Our target is the bacterial protein Bacteriocin-protection, YdeI or OmpD-Associated.

Target sequence: MSRAVENSAGTGPLHFRTKVLTAGKTATGIQIPDDVIARLAAGRKPAVKITINGFTYRSTVAVMNGRYMVGINADNREKAKVAGGDTIDVQIELDTEIREIAVPADFEKALARNPDIKKLFESLSYTKRRVIVEGITGAKTAETRERRIAKAIGELEAALGA

Starting minibinder sequence: ESLMVILYKQFKKYAESKGEDPSPKSFYKFLEQLEEEDPSLYKLLETDEEAMDIKESMYDLLDEFDKEEREDFINAAAQ

A model of the two together, with the target as the first chain:
Amino acid sequence: MSRAVENSAGTGPLHFRTKVLTAGKTATGIQIPDDVIARLAAGRKPAVKITINGFTYRSTVAVMNGRYMVGINADNREKAKVAGGDTIDVQIELDTEIREIAVPADFEKALARNPDIKKLFESLSYTKRRVIVEGITGAKTAETRERRIAKAIGELEAALGA
Amino acid sequence: ESLMVILYKQFKKYAESKGEDPSPKSFYKFLEQLEEEDPSLYKLLETDEEAMDIKESMYDLLDEFDKEEREDFINAAAQ
Repeated sequence: MSRAVENSAGTGPLHFRTKVLTAGKTATGIQIPDDVIARLAAGRKPAVKITINGFTYRSTVAVMNGRYMVGINADNREKAKVAGGDTIDVQIELDTEIREIAVPADFEKALARNPDIKKLFESLSYTKRRVIVEGITGAKTAETRERRIAKAIGELEAALGA
Repeated sequence: ESLMVILYKQFKKYAESKGEDPSPKSFYKFLEQLEEEDPSLYKLLETDEEAMDIKESMYDLLDEFDKEEREDFINAAAQ
């Protein structure tokens, strides 16, 4: 609540200042303040663009132990010129670019049976959508393919009822 | 130990047993078999809101970092 955040839902990036967290030898990341997540108004795991020192990269917010986190991998650390322990100014905004996944027709038909299930699938992170579809298309037998479709639908149904 | 660390340790053991590095694809396969291998953990990941957040976040973390970075980041974030 006390952080200075340039507020403008849907009109521009949000800003906050934070310390780059470190762990072990290699990993770094930043915690996104709760009020920034609320102001983005796109749920708990939004797809975002992060800008640090004029360098912009895409990520998806992770939710861990009640905290909203975004990693800065080695390549992005080098490009953004940051190190663990630095205090940095972060610009964050929703990533609205559609990252398309070619959904096979049989899975599309299964999703289409319930529009809420289809919407929930479309709200999943790009990575999760990708591994679900690749699991379906990569199945070597029709039995395995059908089982994976049914499992994906069932998981979405369970999440919808939660 | 936090649920994130517990989940990652079981997943890492699974991936090692298959001769695979941890990845989003191997995590999806790990979950496919988890209902049979650890029903209590599976049920928690399907019913508890915090546990569901952790499960869903694992995909993105595994995609973001190489295996050494993933372990360090998960441990730090679990603090």

Every structure and binding effect we discuss is computed, and none has been measured.

We begin with D to N at position 66, in a binder loop, and the variant is predicted to bind about as strongly as the starting design. Neither side chain holds a steady contact with the target, so this charge seems to matter little. The starting design remains our incumbent.

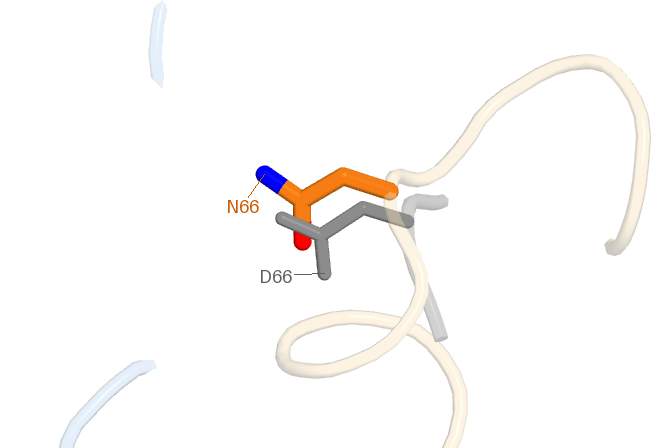
D to N at position 66, with the old side chain gray and the new one orange; target residues, blue in these views, are too distant to appear here. Each close-up shows one of several predicted models, with close polar atoms joined by dashes; only those that persist from model to model count as bonds in the text.

Here's what D to S at position 60 and F to Q at position 73 do together: they sharply lower predicted affinity. In helix 4, binder D60 pairs with target K45 and hydrogen-bonds to S125. In helix 5, binder F73 rests on a largely nonpolar target patch including A27, M64 and M69. With both the charge and the ring gone, no reliable complex emerges, and we cannot apportion the blame.

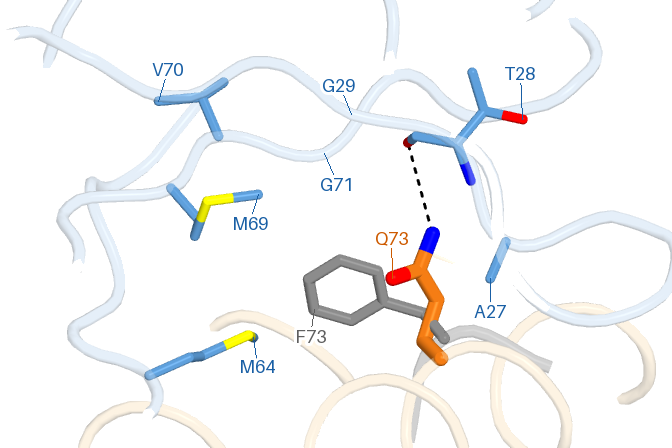
F to Q at position 73, beside target A27, T28, M64, M69 and G71.

Y to H at position 59, in helix 4, greatly stabilizes the modelled complex. The tyrosine touches target T127, K128 and V131, while the histidine keeps only V131. The binder shifts, bringing its E64 against target S59 and G71 and its F65 against target A27, at the cost of some contacts elsewhere. Perhaps the smaller ring lets the whole helix settle better. This design becomes the incumbent.

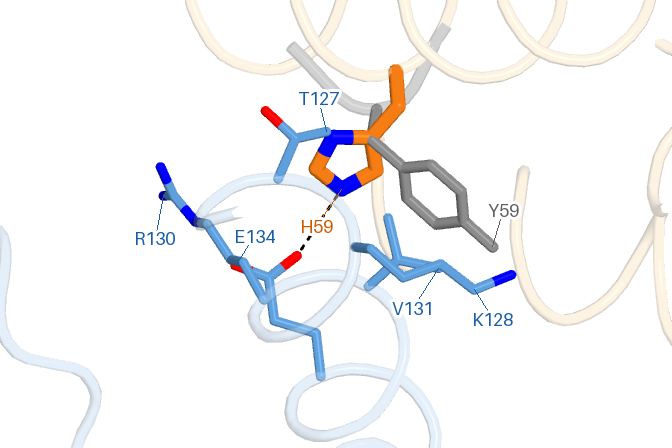
Y to H at position 59, with target T127, K128, R130, V131 and E134.

In our computational screen, D to W at position 63 is predicted to weaken binding severely. The helix 4 aspartate forms a salt bridge with target R130, whereas the tryptophan variant has no dependable placement. A bulky neutral ring is probably a poor replacement for that charge partner.

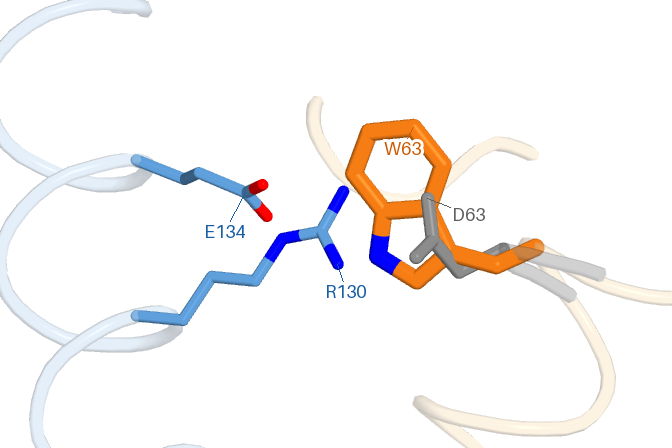
D to W at position 63, overlaid on the earlier pose, near target R130 and E134.

With E to D at position 69, in helix 5, we expect much weaker binding than the incumbent's. The glutamate lies along target T26, A27 and N73, hydrogen-bonds to the backbone of A74 and pairs with R77. Aspartate keeps the charge, yet yields no convincing pose. Being one carbon shorter, it may not reach those partners.

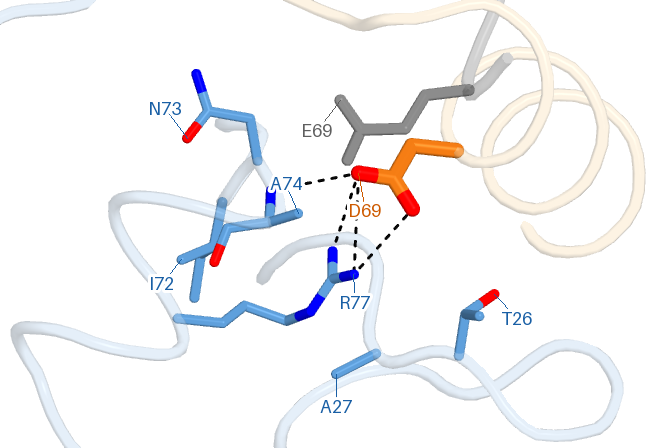
E to D at position 69, among target T26, A27, N73, A74 and R77.

What does E to P at position 64 do? It cuts predicted affinity steeply. At the end of helix 4, the glutamate hydrogen-bonds to target S59 and touches G71. Proline does neither, keeping only a backbone hydrogen bond to target N73, and the salt bridges to target R130 and R148 also disappear. Its rigid ring may distort the helix end as well.

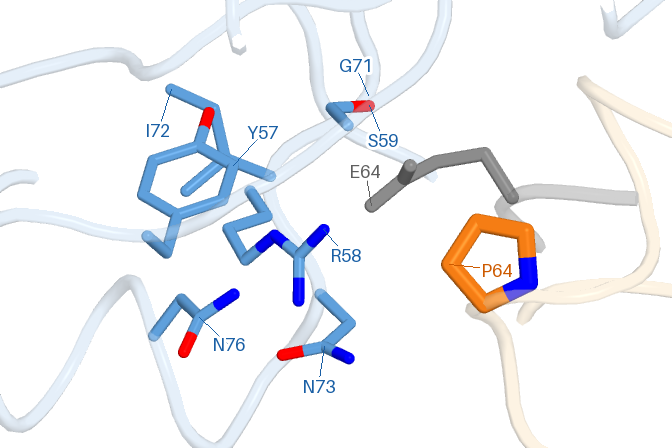
E to P at position 64, near target S59, G71 and N73.

Next door in the loop, F to W at position 65 strongly destabilizes the computed complex. The phenylalanine sits against target A27 and G71, but with tryptophan the binder finds no clear position. These tiny target residues let a ring come close to the backbone, and the larger ring may not fit there.

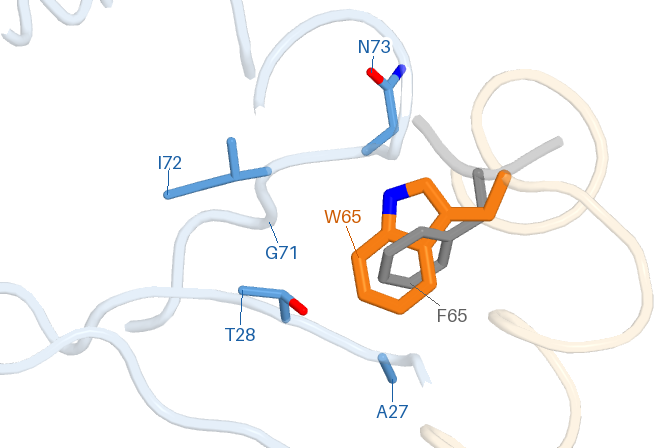
F to W at position 65, by target A27, T28, G71 and N73.

Back in helix 5, E to W at position 69 is predicted to weaken binding greatly. Tryptophan cannot reproduce the glutamate's salt bridge to target R77, and no trustworthy pose appears. Taken with the aspartate result, this suggests that the site needs both charge and reach.

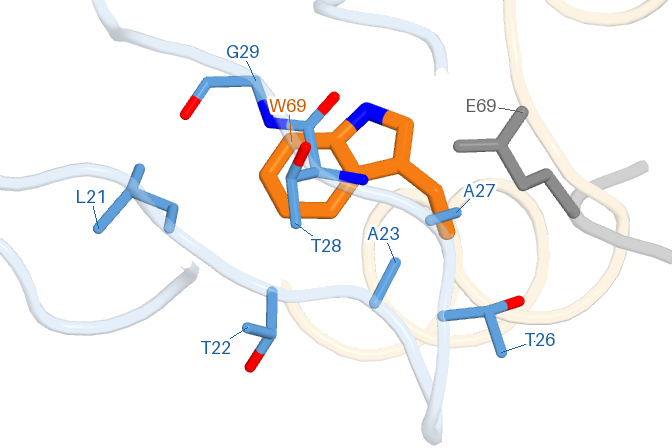
E to W at position 69, overlaid on the earlier pose, near target A23, T26 and A27.

The design with D to W at position 53 is computed to bind far less strongly than the incumbent. This helix 4 aspartate pairs with target R44, and the variant's placement is uncertain. Losing an acid beside a basic target loop, adding bulk, or both could be responsible.

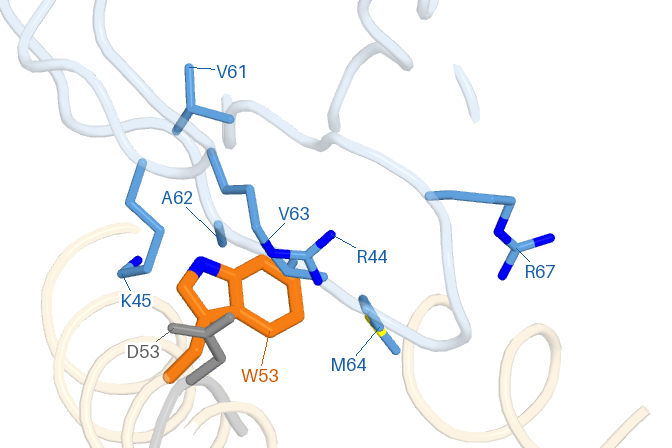
D to W at position 53, overlaid on the earlier pose, near target R44, K45 and V63.

Now take two substitutions in helix 2, Y to L at position 28 and E to Q at position 35: predicted affinity falls a long way. Binder Y28 covers target V131 and G135, and binder E35 pairs with target K151. Neither replacement keeps a lasting contact, and the binder shifts. Leucine may lack the reach and glutamine lacks the charge, but we cannot separate their effects.

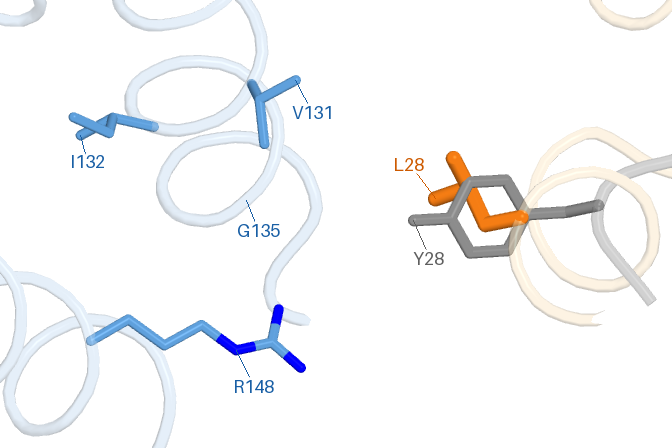
Y to L at position 28, facing target V131, I132, G135 and R148.

E to K at position 56, in helix 4, heavily destabilizes the predicted complex. The glutamate rests against target T127, and the lysine variant cannot be placed with confidence. Target K45 and K128 are nearby, so repulsion between positive charges is a plausible cause.

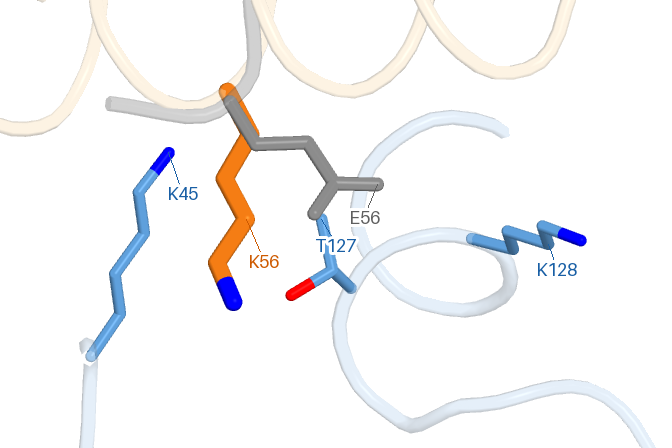
E to K at position 56, with target K45, T127 and K128.

Our screen predicts much weaker binding when Y to F at position 28 is combined with H to M at position 59. The phenylalanine keeps target V131 and G135 and adds E134, while the methionine, like the histidine, touches V131. Farther off, binder F65 and E69 both lose target A27, although other contacts form. These changes do not readily explain so large a drop, and neither substitution can be singled out.

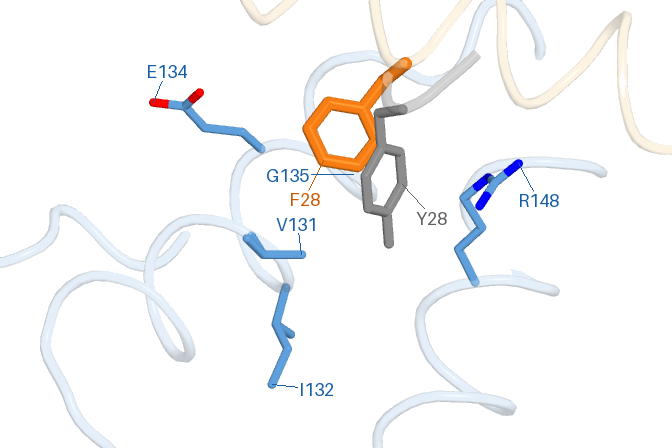
Y to F at position 28, beside target V131, E134, G135 and R148.

With M to E at position 4, in helix 1, the variant is predicted to bind more strongly than the incumbent. Both side chains lean on target M64, but glutamate adds a hydrogen bond to the backbone of target N65. A flexible chain with a polar tip seems to suit this spot. We carry it forward alongside H59.

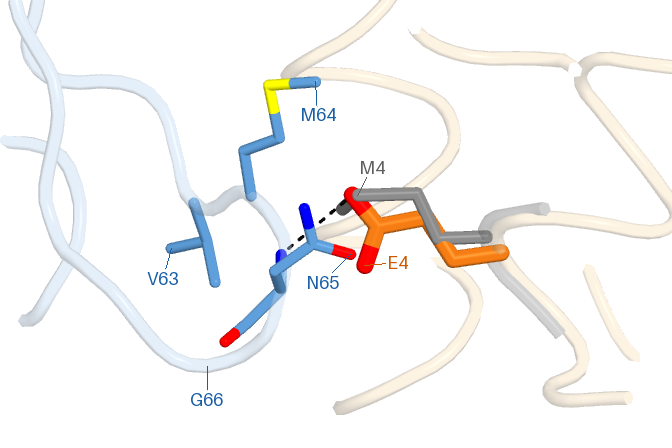
M to E at position 4, with the old binder overlaid on the new pose, near target M64 and N65.

Here's what K to L at position 25 and D to N at position 66 do: they raise predicted affinity. In helix 2, the lysine has no steady partner, whereas leucine nestles against target E134 and G138 and hydrogen-bonds to E134 through its own backbone. Binder residue 66 only grazes target A74, before and after. The new contacts point toward the leucine, but it is never tested alone, so the credit stays with the pair. Both join the incumbent.

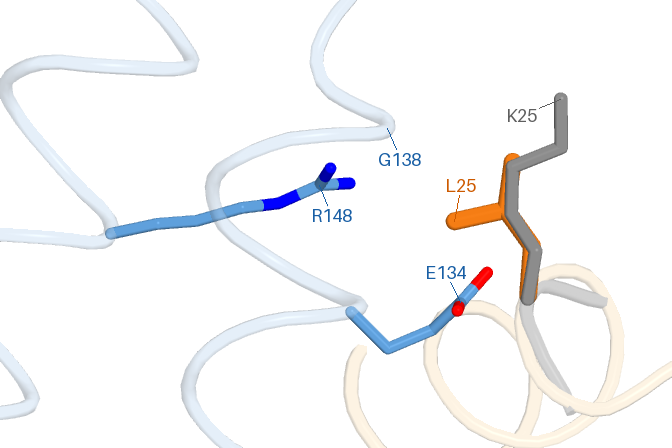
K to L at position 25, with the old binder overlaid on the new pose, near target E134, G138 and R148.

E to L at position 4 destabilizes the modelled complex by a wide margin. Leucine cannot make the glutamate's side-chain hydrogen bond to target N65, and no credible pose remains. Methionine docks without that bond, so leucine's branched shape may also fit poorly against target M64. We keep the glutamate.

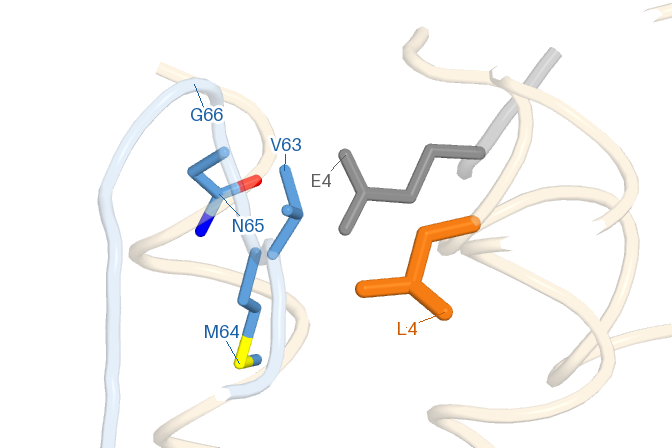
E to L at position 4, overlaid on the earlier pose, near target V63, M64, N65 and G66.

The best design overall therefore carries M to E at position 4, K to L at position 25, Y to H at position 59 and D to N at position 66. Its interface is modelled with confidence, and it is predicted to bind far more strongly than the start.

Final sequence: ESLEVILYKQFKKYAESKGEDPSPLSFYKFLEQLEEEDPSLYKLLETDEEAMDIKESMHDLLDEFNKEEREDFINAAAQ

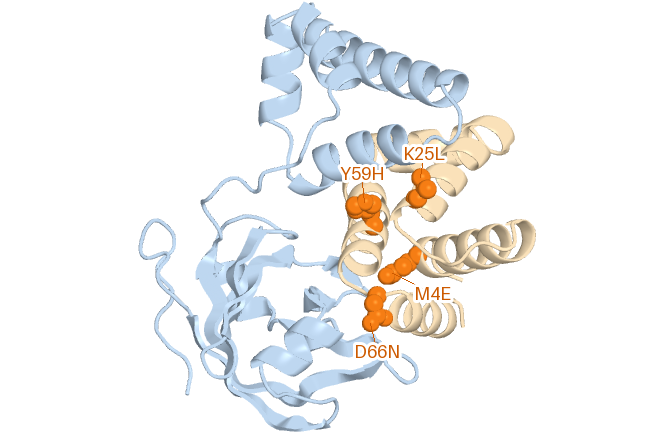
The final complex, with the target pale blue, the binder pale orange and the substituted side chains as orange spheres.

So what does this target want? The predictions favor acids facing its basic residues: binder D53 at target R44, E56 at K128, D63 at R130, and the full-length E69 at R77. Binder D60 pairs with target K45, E35 with K151, and E32 with R147 and R148, though none of these three is tested alone. Favored polar contacts also run from binder E4 to the backbone of target N65, and from binder E64 to target N73.

For packing, the predictions favor histidine over tyrosine at binder position 59, against target V131, and phenylalanine at 65, against target A27 and G71. Binder L25 and Y28 along the target helix bearing E134 and G135, and binder F73 on target M64, belong to the favored design too, although their evidence comes from paired substitutions. Binder position 66 accepts either aspartate or asparagine.

The computed results argue against tryptophan at binder positions 53, 63, 65 and 69, a positive charge at 56, proline at 64, leucine at 4, and a shortened acid at 69.